Our target was a bacterial YCII-related domain-containing protein: MFVITLSYLVGVEEIDEAMPAHREWLDAQYSDGVFLASGAQVPRKGGVILAAGLPRLELEARLSLDPFKQKNLASYEVVEFVPRAVKPGLEALQA

We started from this antibody Fv, numbered sequentially along each chain: VH: QVQLVQSGAEVKKPGASVKVSCKAFGYTFTNFFIHWVRQAPGQGLEWVGWIFDNEDNTNYAQKFQGRVTMTRDTSISTAYMELSRLRSDDTAVYYCARADIKRPGIEIWGQGTMVTVSS VL: DIQMTQSPSSVSASVGDRVTIACRASESVRKYLNWYQQRPGKAPQLLIYAASKLESGVPSRFSGSGSGTDFTLTINSLQPEDFATYYCQQAKSLPVTFGGGTKLEIK

A model of the two together, with the target as the first chain:
């Protein structure tokens, strides 16, 4: 399972211009079943993505297609962990 | 029938560069990695790197970093690997190979291109 | 880098034999391991992906098992065309790495 933290490298105005393409990219990852959740950080200095059911090699390829990465609008930190315990009903986190 | 067809064998001197082409037939490169894997005579398989989508989306094995460039031309469905500052231990068969982003396996391989580096 | 170790480096067997080839990763690759067959003078061909799934067109006498660090390719009832070199490859993380190969020779 992966936690991906995005840190914006530019102002939110430039982020917002690229947001429609970024959301289209996110929708494709959700449709493929590899993203579980995503959203803006609070305060809005970046974003967070939760992913499961794929190897790190595939995750890195998918992230390379993010318009934020292609336009160098954000930096990415990827943390992989083994979910030892999950709440009943959240077994998708263990994919 | 899906296939990858590579350019012909090359003989080079040390210090030269080589550019190997890999043309896809039967479909486009969309959503596929193009891997480059080499094999020295009598030796095992060694991953050189990959290109996915475009030239800004490449990854190279550390030993080739700074000497290899992978590119593609989508208008003719062709990928390229250029290796510079050749030395005798670069003598190998160079394979291009394709993998679907949704699968871990490298499913389709070109026929290989022999690159010989000798003085 | 994830190191992939194959054993044995070579094995001699007869047509009809059962052969087992081992592959060990230096750290867990979960199920993200592939197996390839390379016949003399030919390009490698994918046999098994995701540790145990047969690629389309691969005979059922080939099977893969394992997860984590220890993996096995098994060939039941060897055929003449199975005498080749076999490679494992991890697909978990970059850089992509292959095992050193196992040459299967006729006895």
């Amino acid at each position: 399972m992966f936690v991906i933290t995005l840190s914006y490298l530019v102002g939110v105005e430039e982020i917002d211009e690229a947001m429609p393409a970024h959301r289209e990219w996110l929708d494709a990852q959700y449709s493929d079943g590899v993203f579980l959740a995503s959203g803006a950080q609070v305060p809005r200095k970046g974003g967070v993505i939760l992913a499961a059911g794929l190897p790190r090699l595939e995750l890195e390829a998918r992230l390379s297609l993010d318009p934020f990465k292609q336009k160098n609008l954000a930096s990415y930190e990827v943390v992989e962990f083994v979910p030892r315990a999950v709440k009943p009903g959240l077994e998708a986190l263990q994919a | 029938q899906v296939q990858l067809v590579q350019s012909g064998a090359e003989v080079k001197k040390p210090g030269a560069s080589v550019k190997v082409s890999c043309k896809a037939f039967g479909y486009t490169f969309t959503n596929f990695f193009i891997h480059w894997v080499r094999q020295a005579p009598g030796q095992g398989l060694e991953w050189v790197g990959w290109i996915f989508d475009n030239e800004d989306n490449t990854n190279y094995a550390q030993k080739f970093q700074g000497r290899v460039t992978m590119t593609r031309d989508t208008s003719i469905s062709t990928a390229y690997m250029e290796l510079s500052r050749l030395r005798s231990d670069d003598t190998a068969v160079y394979y291009c190979a394709r993998a679907d982003i949704k699968r871990p396996g490298i499913e389709i391989w070109g026929q290989g291109t022999m690159v010989t580096v000798s003085s | 880098d994830i190191q992939m170790t194959q054993s044995p480096s070579s094995v001699s067997a007869s047509v009809g034999d059962r052969v087992t080839i081992a592959c060990r990763a230096s750290e867990s690759v979960r199920k993200y391991l592939n197996w390839y067959q390379q016949r003399p003078g030919k390009a490698p061909q994918l046999l098994i992906y995701a540790a145990s799934k047969l690629e389309s067109g691969v005979p059922s006498r080939f099977s893969g098992s394992g997860s984590g660090t220890d993996f096995t390719l098994t060939i039941n009832s060897l055929q003449p065309e199975d005498f080749a070199t076999y490679y494992c490859q991890q697909a978990k993380s970059l850089p992509v790495t292959f095992g050193g190969g196992t040459k299967l020779e006729i006895k």

All structures and effects here were computed, not measured by experiment.

The first round combined VH Phe33→Arg and VH Asp53→Glu, giving a likely looser binder than the starting design, our reference. Phe33 had rested on target Ala61, and Asp53 on target Leu65. The variant could not be placed reliably, and this round alone could not separate the two mutations.

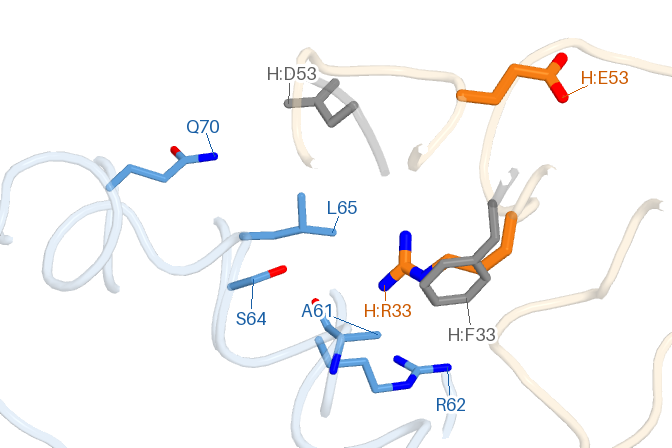
VH Phe33→Arg and Asp53→Glu, with old side chains gray, new ones orange, and target residues, including Ala61 and Leu65, blue. The close-ups each come from a single predicted structure, whose polar contacts are dashed; some don't hold up in repeat predictions, and the text doesn't count them.

Round two paired VH Asn57→Asp with VL Lys92→Glu. Were these adopted, the prediction said, the target would be held more weakly. Asn57 had hydrogen-bonded to target Ser64, while Lys92 had made a salt bridge to target Glu80 and backbone hydrogen bonds to target Arg56 and Leu57. No dependable pose emerged. Facing Glu80 with another acid was plausibly costly, though either mutation could have been responsible.

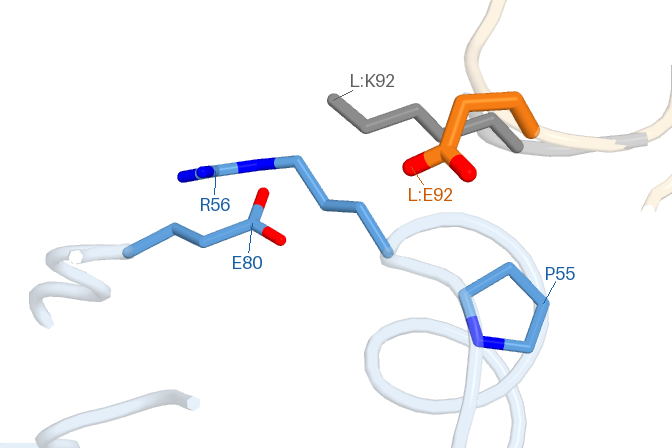
VL Lys92→Glu with target Pro55, Arg56 and Glu80.

Next came VL Ala91→Leu, and all told, this variant was predicted to bind more weakly. The alanine, in CDR-L3, had only grazed target Pro55 and Leu57. Leucine may have been too long for that space, but its placement remained uncertain.

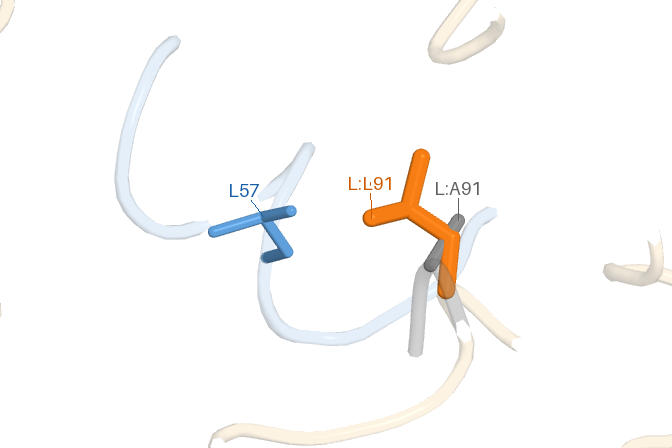
VL Ala91→Leu beside target Leu57.

Relative to the reference, VL Val96→Met made a poorer predicted binder. Val96, in the same loop, had lightly brushed target Leu57. With no trustworthy structure for the variant, the contacts left this result unexplained.

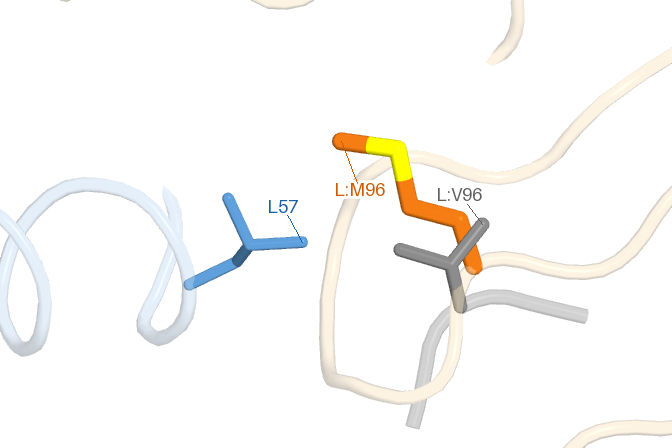
VL Val96→Met beside target Leu57.

Round five tried VH Phe33→Arg alone, and the computed call was that binding went down. The complex could not be modelled confidently. The CDR-H1 ring had covered target Ala61, whose methyl group presumably offered a charged side chain little in return for shedding water.

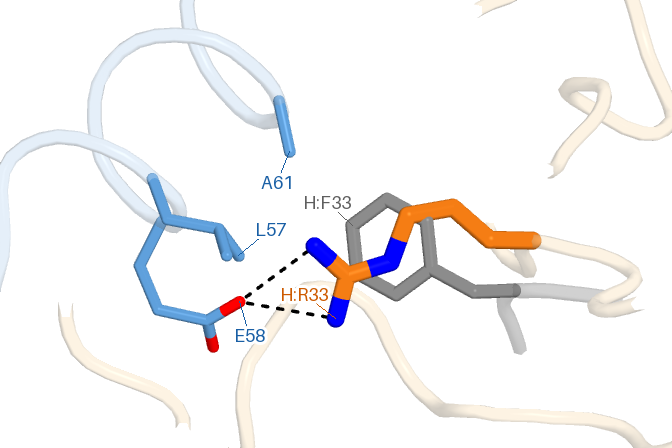
VH Phe33→Arg with target Leu57, Glu58 and Ala61.

In round six, VH Ile101→Phe was expected to improve binding, and it entered the reference. From CDR-H3, isoleucine had leaned on target Arg62. Phenylalanine kept that contact and also reached Ala61 and Leu65 on the same target helix. The broad ring apparently covered this face well enough to outweigh VH Asp53 losing touch with Leu65.

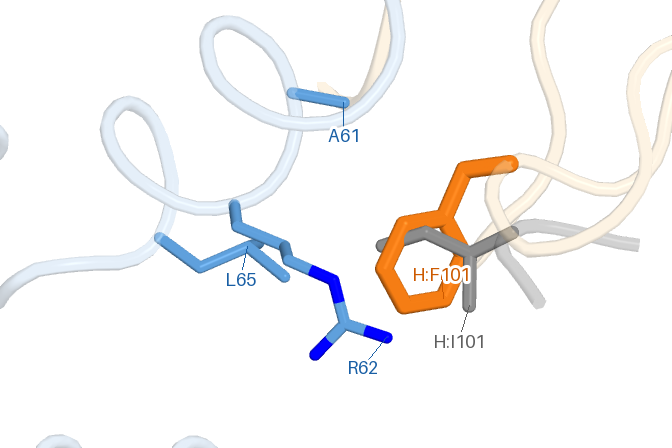
VH Ile101→Phe with target Ala61, Arg62 and Leu65.

VH Phe101→Arg then gave a binder likely far looser than the reference. The ring's packing gave way to no reliable pose. Arginine probably suited target Ala61 and Leu65 poorly, and may also have been repelled by target Arg62.

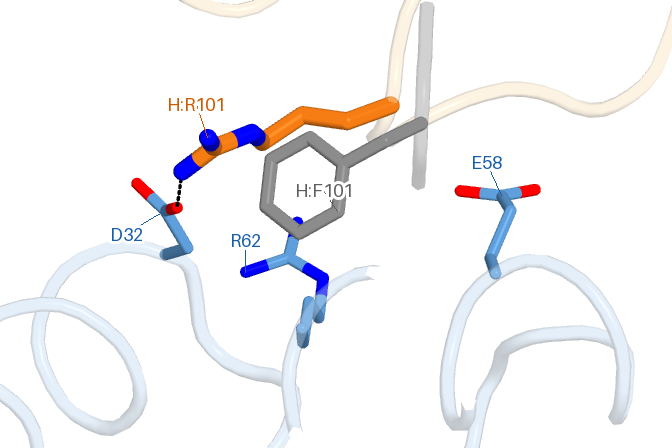
VH Phe101→Arg with target Asp32, Glu58 and Arg62, the old binder overlaid on the new pose.

Were round eight's VL Ser93→Gln adopted, the target would be held about equally tightly, by prediction. Serine had scarcely reached target Arg56 and Leu57, whereas the longer glutamine lay against Arg56. Perhaps ordering a flexible side chain cost what the contact gained. The reference kept serine.

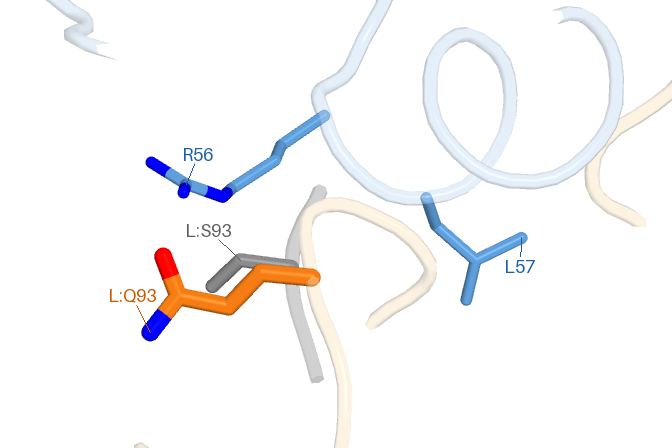
VL Ser93→Gln with target Arg56 and Leu57.

Round nine brought VL Pro95→Ser. All told, this variant was predicted to bind far more strongly, and it became the reference. Neither residue touched the target steadily, but neighbouring VL Leu94 gained packing against target Arg56 and Glu60, while VL Lys92 lost its backbone hydrogen bond to target Leu57. Proline restricts the backbone, so replacing it may have let CDR-L3 settle differently against the helix.

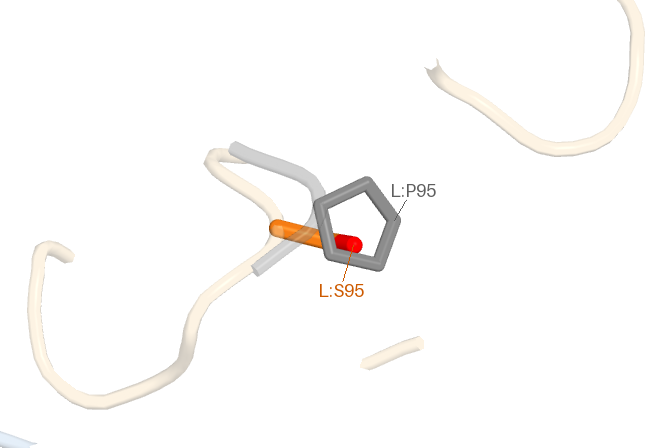
VL Pro95→Ser, with no target residue near enough to draw.

Against that reference, VH Phe33→Ala made a far poorer predicted binder. By now the ring lay across both Leu57 and Ala61 of the target, and without it no convincing complex formed. Together with the arginine result, this suggested that the position needed a large nonpolar surface.

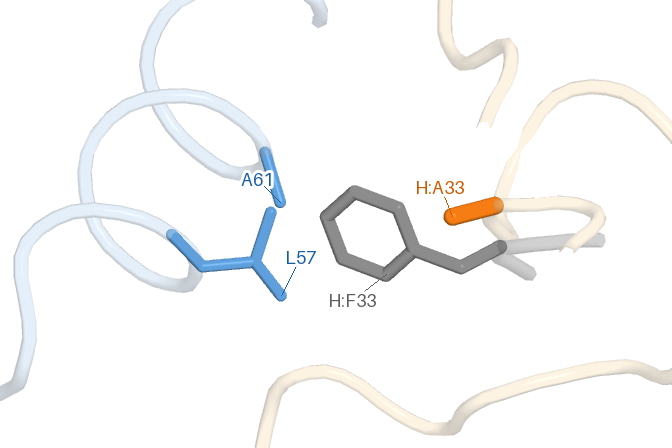
VH Phe33→Ala with target Leu57 and Ala61.

For VH Lys102→Ala, the computed call was that binding fell sharply. This CDR-H3 lysine had formed a salt bridge with target Asp32, which alanine could not supply. The variant's pose was uncertain, but the charge pair looked like an important anchor.

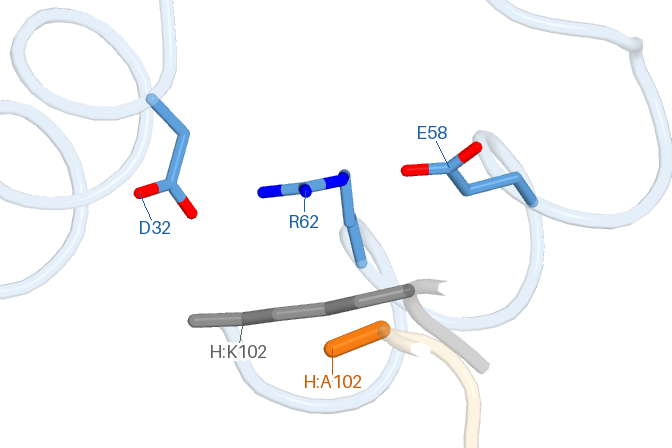
VH Lys102→Ala with target Asp32, Glu58 and Arg62.

In round twelve, VH Ile106→Met was expected to improve binding, and it was carried forward. Neither side chain made lasting contact with the target, yet VH Trp50 now packed against target Glu60. Unbranched methionine may have adjusted the packing within the antibody, although the contacts did not show how.

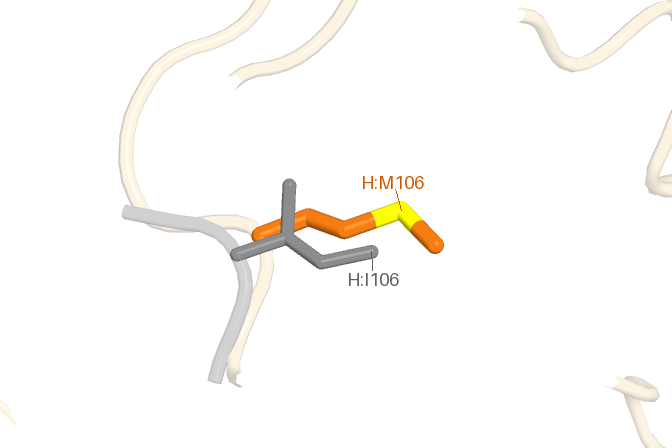
VH Ile106→Met, with no target residue near enough to draw.

The reversion VH Phe101→Ile gave a binder likely much looser than the reference. Isoleucine held on to target Ala61 but gave up Arg62 and Leu65. VH Trp50 also left target Glu60, and a new contact between VH Pro104 and target Leu57 evidently did not compensate. Being hydrophobic seemed insufficient here without the ring's reach.

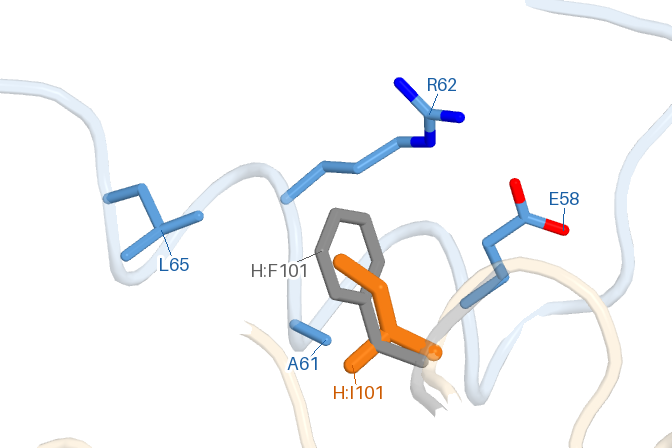
VH Phe101→Ile with target Glu58, Ala61, Arg62 and Leu65.

Were round fourteen's VH Phe52→Trp adopted, the predicted hold on the target would be far weaker. In CDR-H2, phenylalanine had covered target Ala61 and Leu65. Tryptophan kept Ala61 but traded Leu65 for packing and a hydrogen bond with target Ser64. Meanwhile, VH Asn57 lost its own bond to Ser64 and VH Trp50 lost target Glu60, though VL Leu94 gained target Leu57. The larger ring apparently made its hydrogen bond at its neighbours' expense.

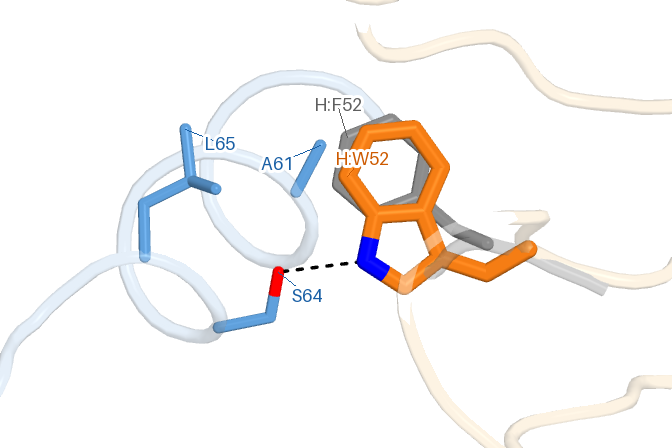
VH Phe52→Trp with target Ala61, Ser64 and Leu65.

Then came VH Phe52→Tyr, which, all told, was modelled as binding far more weakly. Tyrosine added only a hydroxyl, yet it too moved from target Leu65 to Ser64, with the same gains and losses elsewhere and no hydrogen bond of its own. This site seemed to have little tolerance for extra size or polarity.

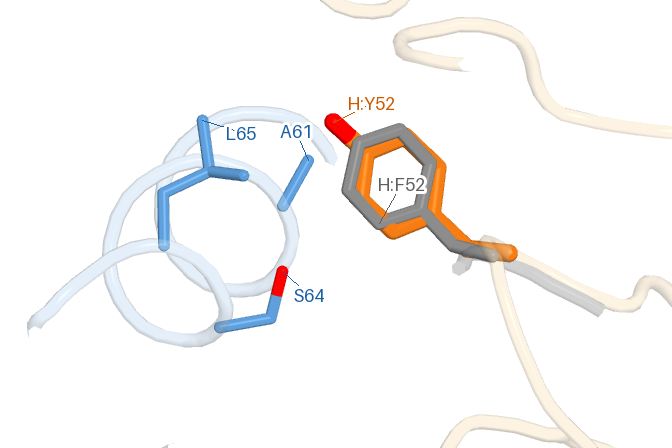
VH Phe52→Tyr with target Ala61, Ser64 and Leu65.

Relative to the reference, VH Phe101→Gly made a much poorer predicted binder. Where the ring had spanned target Ala61, Arg62 and Leu65, glycine merely skimmed Glu58 and Ala61. VH Phe52 lost target Leu65, and VH Asn57 its bond to target Ser64. VH Asn31, VH Glu55 and VL Leu94 picked up target Leu65, Ser64 and Leu57, respectively, but this rearrangement apparently could not replace the ring.

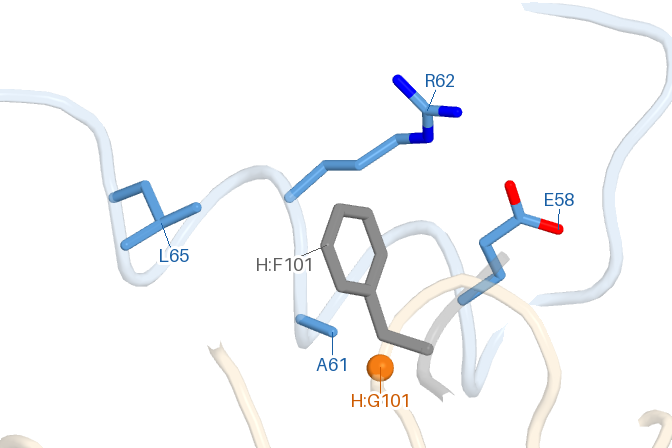
VH Phe101→Gly with target Glu58, Ala61, Arg62 and Leu65.

Round seventeen combined VH Pro104→Leu with VL Ala91→Val. The computed call was that binding went up, and both joined the reference. Each old residue had hardly touched target Leu57. Now Leu104 nestled against target Pro55, Leu57 and Glu58, and Val91 met Leu57 too. The pair plausibly filled space around that leucine, with compact valine perhaps fitting where VL Leu91 had not, but neither mutation was tested alone.

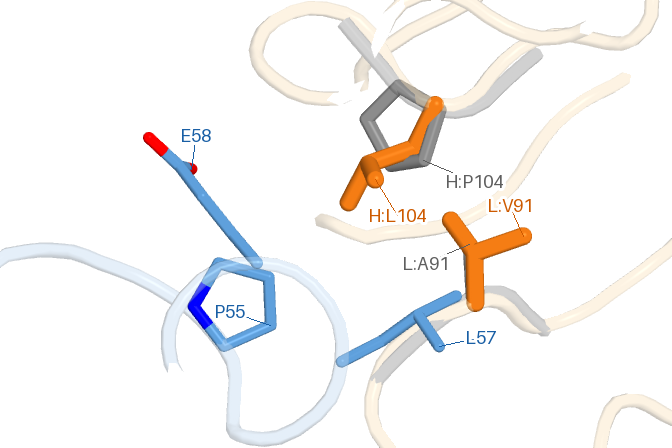
VH Pro104→Leu and VL Ala91→Val with target Pro55, Leu57 and Glu58.

That was the best design overall, with a confidently modelled interface and far stronger predicted binding than the start. It carried VH Ile101→Phe, Pro104→Leu and Ile106→Met, along with VL Ala91→Val and Pro95→Ser: VH: QVQLVQSGAEVKKPGASVKVSCKAFGYTFTNFFIHWVRQAPGQGLEWVGWIFDNEDNTNYAQKFQGRVTMTRDTSISTAYMELSRLRSDDTAVYYCARADFKRLGMEIWGQGTMVTVSS VL: DIQMTQSPSSVSASVGDRVTIACRASESVRKYLNWYQQRPGKAPQLLIYAASKLESGVPSRFSGSGSGTDFTLTINSLQPEDFATYYCQQVKSLSVTFGGGTKLEIK

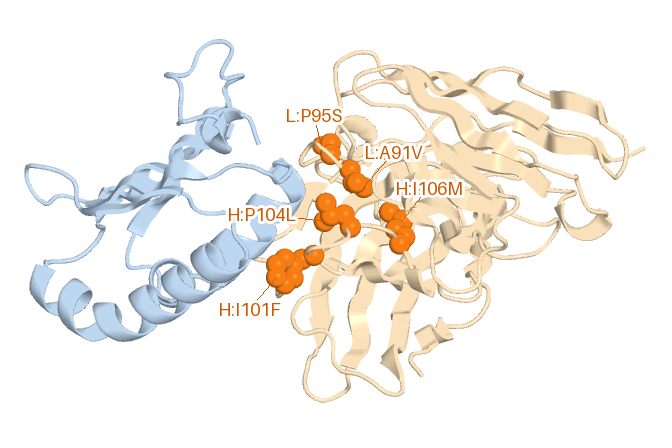
The final complex, with the target pale blue, the binder pale orange, and side chains that differ from the start as orange spheres.

So what did this target want? The predictions favored close nonpolar cover of its helix from Leu57 to Leu65. That meant phenylalanines at VH 33, 52 and 101 around target Ala61, with VH Trp50, VH Leu104 and VL Val91 gathered on target Leu57. Beside them, VL Leu94 lay against target Arg56 and Glu60, and VL Tyr32 against target Leu54 and Pro55. VL Ser95 and VH Met106 seemed to help indirectly.

Around that core, the favored design kept lysines at VH 102 and VL 92 for target Asp32 and Glu80, respectively, even though Lys102 sat near the like-charged target Arg62. It also kept hydrogen bonds from VH Asn57 to target Ser64 and from VL Arg30 to the backbone of target Ala95.

The predictions argued against shrinking or charging VH 33 or 101, putting tyrosine or tryptophan at VH 52, and removing the lysine at VH 102. They also disfavored leucine at VL 91, methionine at VL 96, and acids placed together at VH 57 and VL 92. Above all, they favored side chains that extended the cover of the helix while leaving its polar anchors in place.